Student: The target is a plasmid stabilization system protein from Actinomycetes: MSWTVWTEEIPAQTVLDMPVDLRRKTANFLRALAIEAGGAINLGRKPPGDAMDDFEVRYSLEVPGEPVIIEYMIMREAKEIRVSVLVWFH

The starting antibody Fv, with heavy (HC) and light (LC) chains each numbered sequentially, is: VH: EVQLVESGGGLIQPGGSLRLSCSASEFNISYSALTWVRQAPGKGLEWVSIIRARGSTYYADSVKGRFSISRDDSRNTLYLQMNSLRAEDTAVYYCARSMFRISFDNIPAALSIWGQGTMVTVSS VL: QSALTQPPSASGSPGQSVTISCTGTRSDVDLVNYLSWYQQHPGKAPKLIISEVSNRLSGVPARFSGSKSGNRASLTVSGLQTEDEADYYCSSGNLGENRQVFGTGTKVTVL

A model of the two together, with the target as the first chain:
């Protein structure tokens, strides 16, 4: 089963406030991120981004070419990522 | 594991007050939209109240003016203050966390994590 | 005001299919677009099983599927098993709404 993405409220509101093109790019990026993170976990490889703790469950990365930074958590049992922080610099 | 645990239920007379607590573990409630849902014995689910991450609160008409939702971020705990209780407030009370899906045209919400519930009985 | 109506009960024998409808009023058409399904066994809290009409959560058996047409959503349980005996609720909400709207609930009995 492919991995999916859930977000907390504030990241979701930030995405909703974006211009349509950036919202679309960010939504597509998050969907792809969940698949890539799931693939990495299944292969015993590092998920995308920079680990934010020694437990290797929280990661941070920038949406390529966009002023958006994302922090997400790996939820192995649920086969999903959860976005806890999303910052849009504008 | 991510959990929500309710407490504070019990037997109370009409007109009385109770405060329910919902303790969260392994996530920070300050980023979350948190909801109370109740279920009278043998009945369906009824939305009661929500506190949004930025602090806005909303209530079902049936409890507006009598119930107050709040949270203490330092204790990672959600509260429901229930005043002027009536027999029809008898129910199991659940706390739940909203999670969101991001799509092109909308941001659907679902209650992804639920507590086990705490029973409130309002009876003479 | 807003409401999602479900049949009060549905039943089937093991291996059969059961379909539960969830119907909005005309004012609830958009609510059906954001619909989720919850399963509740007796004495237990509800459990989210389907989000966004048809997206099955991890760990939910493939025999559960969701769909919609117009102002009606459906949960289908194909290959019904005894552990599927439970109450089922549809529900709808989105970020712009401050409340979850719950369906009236359906008790599924396995004969």
């Amino acid at each position: 089963m492919s991995w999916t993405v859930w977000t907390e409220e504030i990241p979701a509101q930030t995405v909703l406030d974006m211009p349509v093109d950036l919202r679309r790019k960010t939504a597509n990026f998050l969907r792809a991120l969940a698949i890539e993170a799931g693939g990495a976990i299944n292969l015993g490889r590092k998920p995308p981004g920079d680990a934010m703790d020694d437990f290797e469950v929280r990661y941070s990365l920038e949406v390529p070419g966009e002023p958006v930074i994302i922090e997400y958590m790996i939820m192995r049992e649920a086969k999903e990522i959860r976005v806890s922080v999303l910052v849009w610099f504008h | 594991e991510v959990q929500l645990v309710e407490s504070g239920g019990g037997l109370i007379q009409p007109g009385g007050s109770l405060r329910l607590s919902c303790s969260a573990s392994e996530f920070n409630i300050s980023y979350s939209a948190l909801t109370w849902v109740r279920q009278a014995p043998g009945k369906g689910l009824e939305w009661v109240s929500i506190i949004r991450a930025r602090g806005s609160t909303y209530y079902a008409d049936s409890v507006k003016g009598r119930f107050s939702i709040s949270r203490d971020d330092s204790r990672n705990t959600l509260y429901l203050q229930m005043n002027s209780l009536r027999a029809e407030d008898t129910a199991v009370y659940y706390c739940a966390r909203s999670m969101f899906r991001i799509s092109f045209d909308n941001i659907p919400a679902a209650l992804s994590i639920w507590g086990q519930g705490t029973m409130v009985t309002v009876s003479s | 005001q807003s409401a999602l109506t479900q049949p009060p009960s549905a039943s089937g024998s093991p291996g059969q299919s059961v379909t539960i409808s969830c119907t909005g009023t005309r004012s609830d058409v958009d609510l059906v677009n954001y619909l989720s399904w919850y399963q509740q066994h007796p004495g237990k809290a509800p459990k989210l099983i389907i989000s966004e009409v048809s997206n099955r959560l991890s760990g939910v058996p493939a025999r559960f599927s969701g769909s919609k047409s117009g102002n009606r959503a459906s949960l289908t349980v194909s290959g019904l098993q005894t552990e599927d005996e439970a109450d089922y609720y549809c529900s709808s909400g989105n970020l712009g709404e401050n409340r979850q709207v719950f369906g009236t609930g359906t008790k599924v009995t396995v004969l």

Tutor: All the structures and binding effects we discuss are computed predictions, not measurements.

Student: What is the predicted verdict on HC S112T: a help, a hindrance, or neither?

Tutor: A help. In CDR-H3, HC S112 has no steady target contact, whereas threonine packs against W6 on a target strand. Its extra methyl group probably supplies a small nonpolar surface for that ring. This variant becomes the template.

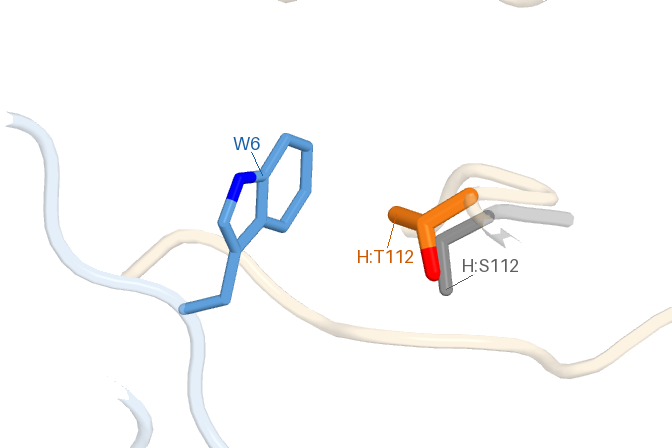
HC S112T beside target W6, with the old side chain gray, the new one orange and target residues blue. These views use one predicted model apiece and draw its polar contacts as dashes; only those that persist from model to model count as bonds in the text.

Student: Does LC L95F compromise predicted binding relative to the template?

Tutor: Yes, it does. This CDR-L3 leucine rests on the target's helical A12, Q13 and L16. Phenylalanine keeps those contacts and reaches target E9 too, so the contacts alone don't explain the decline. Leucine stays.

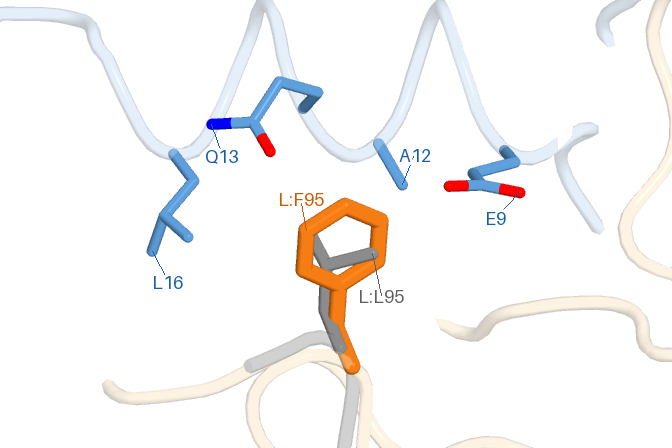
LC L95F with target E9, A12, Q13 and L16.

Student: Is HC M99Q expected to weaken or strengthen binding?

Tutor: Weaken it. The CDR-H3 methionine lies against target W6, T7, E8 and R82. Glutamine keeps W6 and hydrogen-bonds to E8, but lets go of T7 and R82. A polar amide seems a poor substitute for methionine's nonpolar packing.

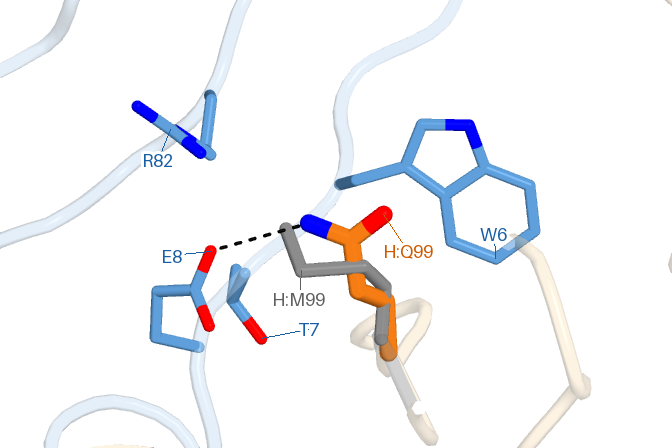
HC M99Q with target W6, T7, E8 and R82.

Student: How does HC F100T alter modelled recognition of the target?

Tutor: Recognition worsens sharply. Threonine preserves this CDR-H3 position's backbone-to-backbone hydrogen bond with target T7 and its contact with A12, but loses the packing on E8 and E9. HC I107 and LC L95 also lose target A12. The ring may help seat the surrounding loops.

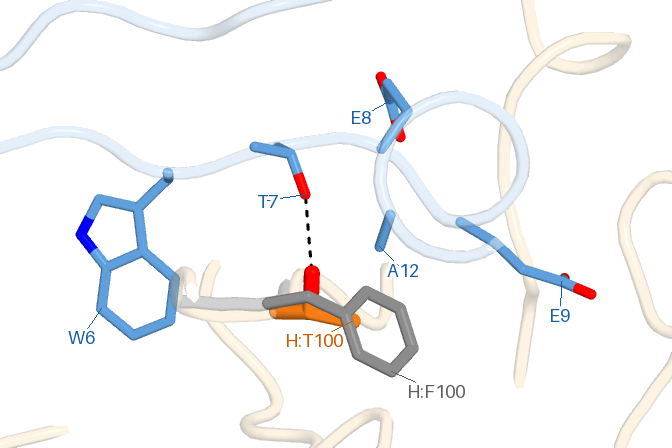
HC F100T with target W6, T7, E8, E9 and A12.

Student: Can HC F100P be regarded as beneficial in the predictions?

Tutor: No, it is highly detrimental. Proline retains the backbone pairing with target T7 and touches E8, E9 and A12, as phenylalanine does. However, another hydrogen bond to T7 disappears, and neighbouring HC M99 and I102 lose some packing. Like threonine, proline may be too small to replace an aromatic ring.

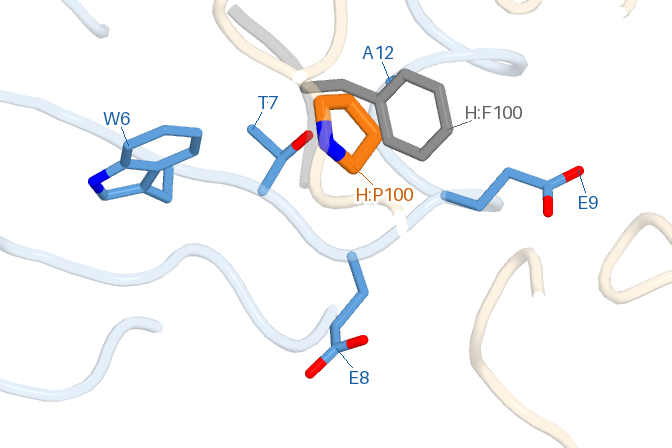
HC F100P with target W6, T7, E8, E9 and A12.

Student: Is the computed effect of LC L95R on affinity positive, negative, or null?

Tutor: Strongly negative. Leucine's packing on target A12, Q13 and L16 vanishes, and arginine finds no lasting partner. Since phenylalanine also falls short, this largely nonpolar patch appears to prefer a medium-sized aliphatic side chain.

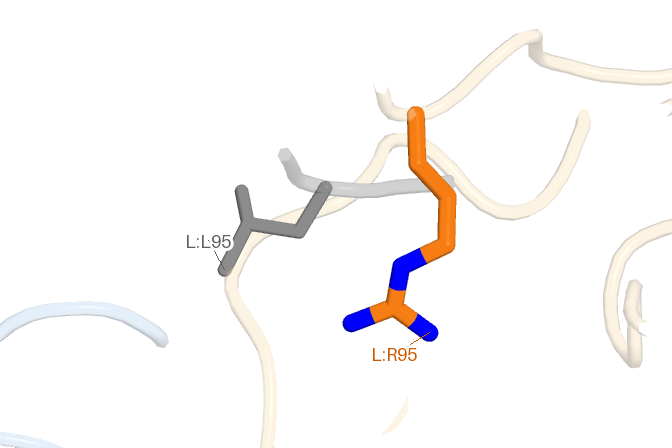
LC L95R, with the old binder laid onto the new pose and no target residue near enough to draw.

Student: Is HC S32F predicted to help, hinder, or do neither?

Tutor: It helps. This CDR-H1 position trades a hydrogen bond to target E8, a loop residue, for packing against it, while HC A33 gains a backbone hydrogen bond to target E9. Covering glutamate's carbon stem may be worth more than an exposed hydrogen bond. This is the new template.

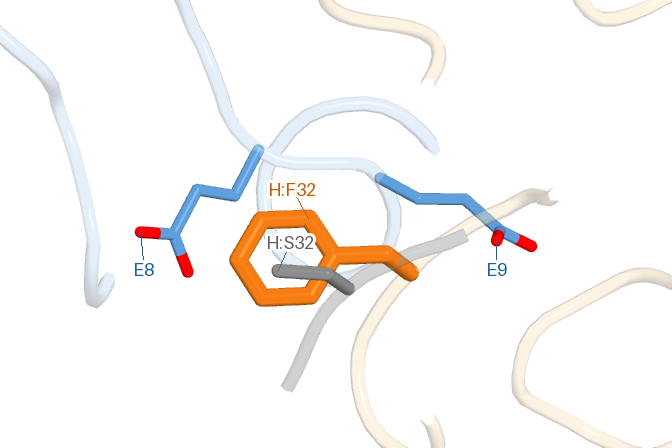
HC S32F with target E8 and E9.

Student: Does HC A33K compromise modelled binding?

Tutor: Yes, severely. Alanine's backbone hydrogen bond from CDR-H1 to target E9 is lost, and lysine makes no stable contact, despite the acidic residues nearby. The position probably lacks room for a long side chain.

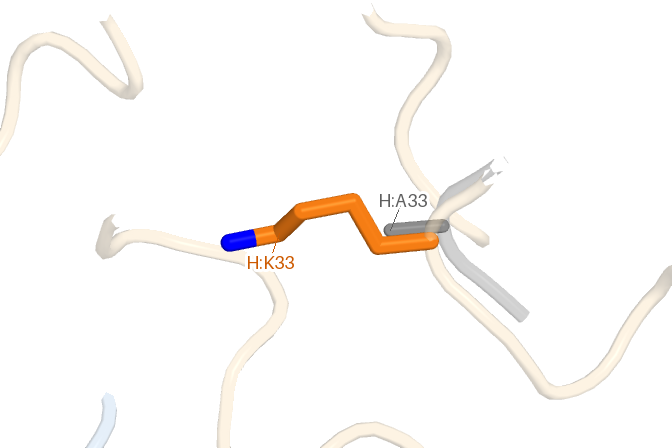
HC A33K, with the old binder laid onto the new pose and no target residue within drawing range.

Student: Does HC F104M weaken or strengthen predicted binding?

Tutor: Neither; it's about steady. Both side chains at this CDR-H3 position lean on the target's helical R24 and N28, suggesting that nonpolar bulk suffices without a ring. The template keeps phenylalanine.

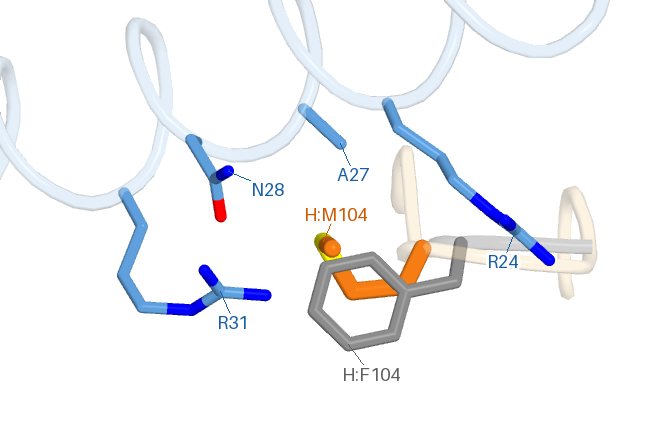
HC F104M with target R24, A27, N28 and R31.

Student: How is HC T112A expected to alter recognition?

Tutor: Recognition becomes much worse. Alanine gives up threonine's contact with target W6, and HC M99 and F104 lose target E8 and R24, respectively. Like the original serine, alanine seems too short to reach the tryptophan.

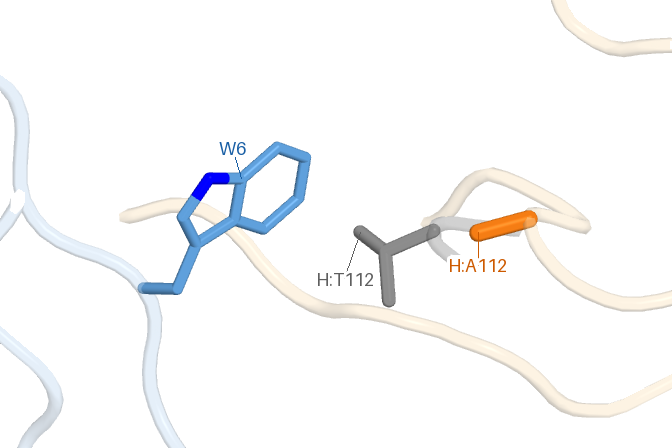
HC T112A with target W6.

Student: Do the predictions find HC T112D with LC S58A beneficial?

Tutor: No, the pair is very detrimental, and the complex cannot be placed reliably. In the template, HC T112 touches target W6, while LC S58 in CDR-L2 hydrogen-bonds to the backbone of target A78. Putting charge beside the ring or removing that hydroxyl could each hurt, but we can't separate them.

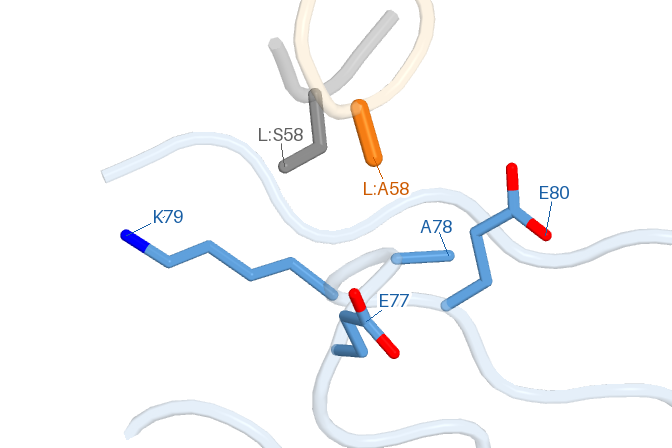
LC S58A with target E77, A78, K79 and E80, the variant laid onto the earlier design's pose.

Student: Is the predicted effect of HC Y31I with HC S103R positive, negative, or null?

Tutor: Decidedly negative. HC position 31, in CDR-H1, only grazes the target around E9 and I10 either way. HC position 103, in CDR-H3, shifts from brushing target R23 and A27 to brushing L16. Elsewhere, packing on target W6, A12 and Q13 thins, so the damage may be indirect, and neither replacement can be singled out.

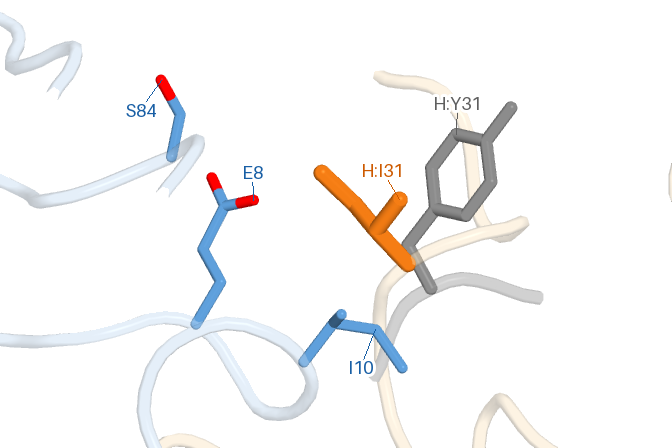
HC Y31I with target E8, I10 and S84.

Student: What is the computed verdict on HC R52W?

Tutor: A hindrance. This CDR-H2 arginine forms a salt bridge with target E9 and a hydrogen bond to Q13. Tryptophan still packs on E9 but makes neither polar link, which likely accounts for the loss.

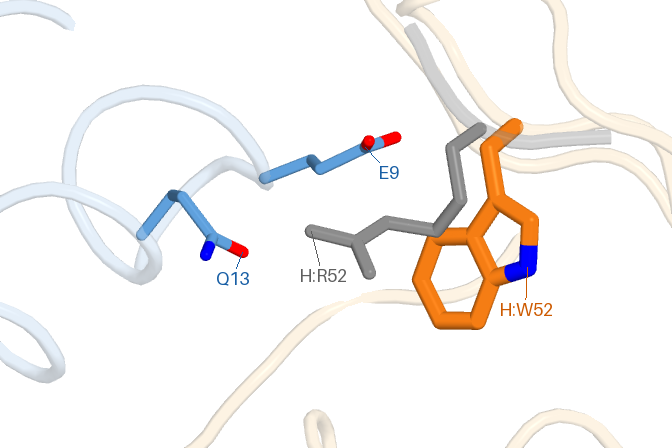
HC R52W with target E9 and Q13.

Student: Does HC F100Y with HC R101H compromise predicted binding?

Tutor: No, it's an improvement. Tyrosine keeps phenylalanine's backbone pairing with target T7 and its packing on E9 and A12. Histidine, like arginine, hydrogen-bonds to the backbone of target V5 and lies against W6. These unchanged contacts don't explain the gain, and neither CDR-H3 replacement earns sole credit. Both enter the template.

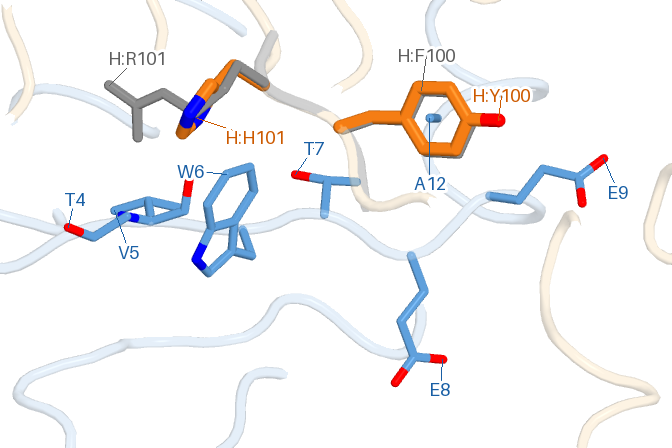
HC F100Y and R101H with target T4, V5, W6, T7, E8, E9 and A12.

Student: Should we expect HC R52Q with HC D105E to weaken or strengthen binding?

Tutor: Weaken it greatly, with no dependable pose to inspect. In the template, HC R52 pairs with target E9, and HC D105 in CDR-H3 pairs with target R24. Glutamine removes a charge and glutamate lengthens a side chain, so either salt bridge, or both, could suffer.

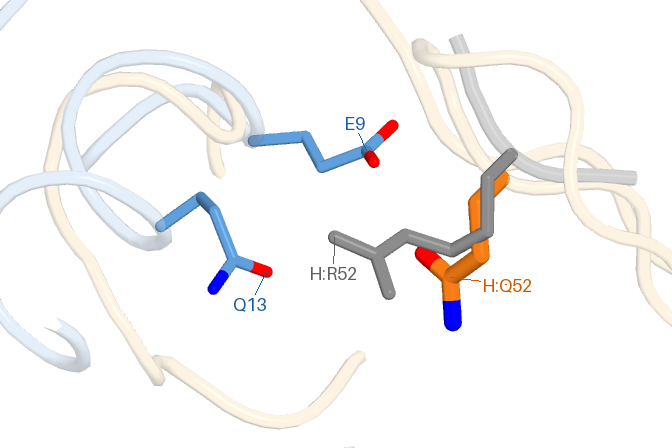
HC R52Q with target E9 and Q13, the variant laid onto the earlier design's pose.

Student: How does HC T112W alter computed recognition?

Tutor: It worsens considerably. The new tryptophan contacts target E80 instead of W6, and framework residue LC L48 loses W6 as well. Given serine and alanine, the space seems to fit threonine, with smaller residues falling short and a large ring crowding it.

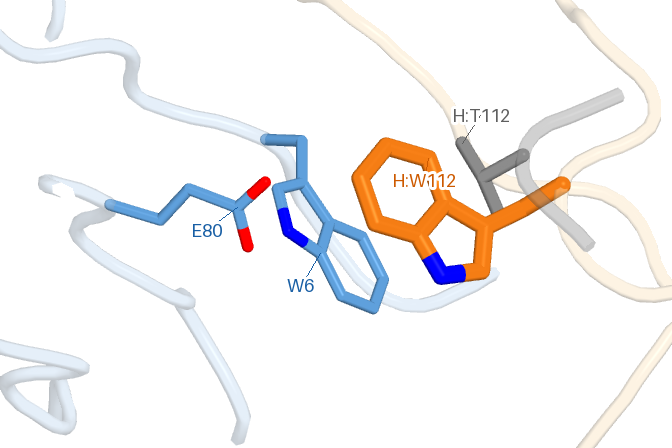
HC T112W with target W6 and E80.

Student: Can HC M99Y with LC L57S be regarded as beneficial in the model?

Tutor: No, it is markedly detrimental. Tyrosine keeps target W6 and R82, exchanges E8 for T7 and adds a hydrogen bond to R82. In CDR-L2, serine loses leucine's packing on target W6. Uncovering that ring could be costly, though the tyrosine may also be responsible.

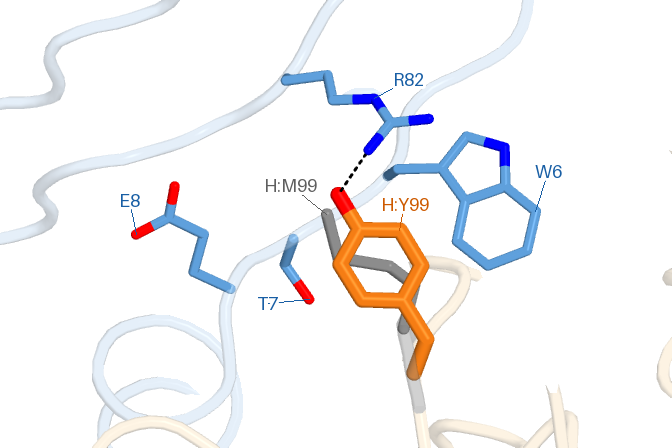
HC M99Y with target W6, T7, E8 and R82.

Student: On the current template, is HC M99Q's predicted effect positive, negative, or null?

Tutor: Heavily negative. Of methionine's contacts with target W6, E8 and R82, glutamine retains only W6. The pose shifts, and LC S58 loses its hydrogen bond to target A78. Declines on both templates suggest that nonpolar packing matters here.

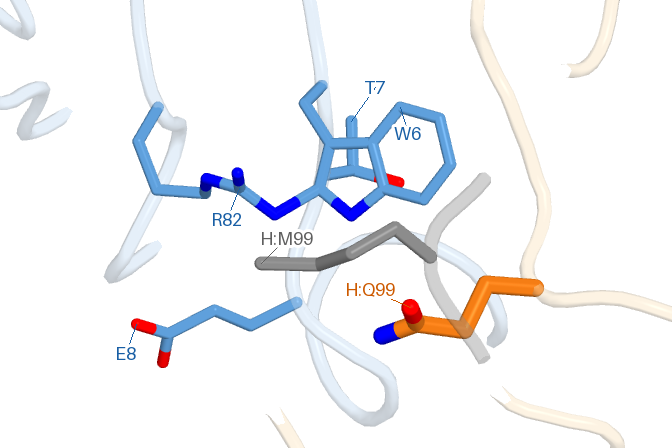
HC M99Q with target W6, T7, E8 and R82.

Student: Which design comes out best overall?

Tutor: The template carrying HC S32F, F100Y, R101H and S112T. It is predicted to bind far better than the start, with a confidently modelled interface: VH: EVQLVESGGGLIQPGGSLRLSCSASEFNISYFALTWVRQAPGKGLEWVSIIRARGSTYYADSVKGRFSISRDDSRNTLYLQMNSLRAEDTAVYYCARSMYHISFDNIPAALTIWGQGTMVTVSS VL: QSALTQPPSASGSPGQSVTISCTGTRSDVDLVNYLSWYQQHPGKAPKLIISEVSNRLSGVPARFSGSKSGNRASLTVSGLQTEDEADYYCSSGNLGENRQVFGTGTKVTVL

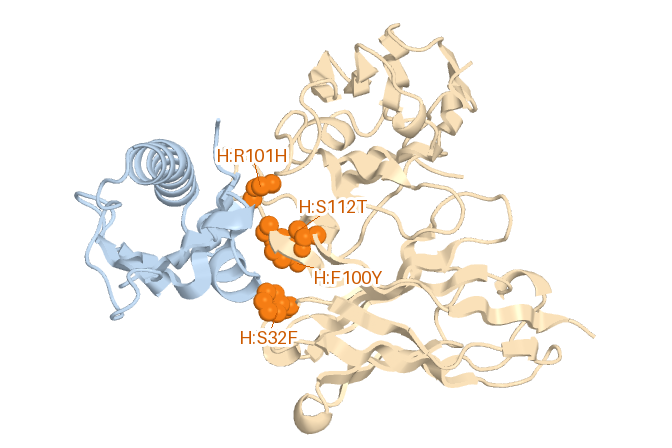
The final complex, with the target pale blue, the binder pale orange and side chains that differ from the start as orange spheres.

Student: So what does this target want from a binder?

Tutor: The predictions favor a close, mostly nonpolar enclosure of target W6, with methionine at HC 99 and threonine at HC 112, joined by HC H101 and A110 and LC L48 and L57. CDR-H3 also hydrogen-bonds to the target backbone at V5 and T7.

Around target E8 and E9, they favor aromatic rings at HC 32 and 100, a small residue at HC 33, and arginine at HC 52 for the salt bridge. The helical patch of target A12, V15 and L16 is covered by the aliphatic HC I102, HC I107 and LC L95. Near target R24, HC 104 accepts phenylalanine or methionine, and HC D105 supplies an opposite charge, though its contribution is never isolated.

They disfavor glutamine at HC 99, threonine or proline at HC 100, lysine at HC 33, losing the charge at HC 52, arginine or phenylalanine at LC 95, and shrinking or greatly enlarging HC T112.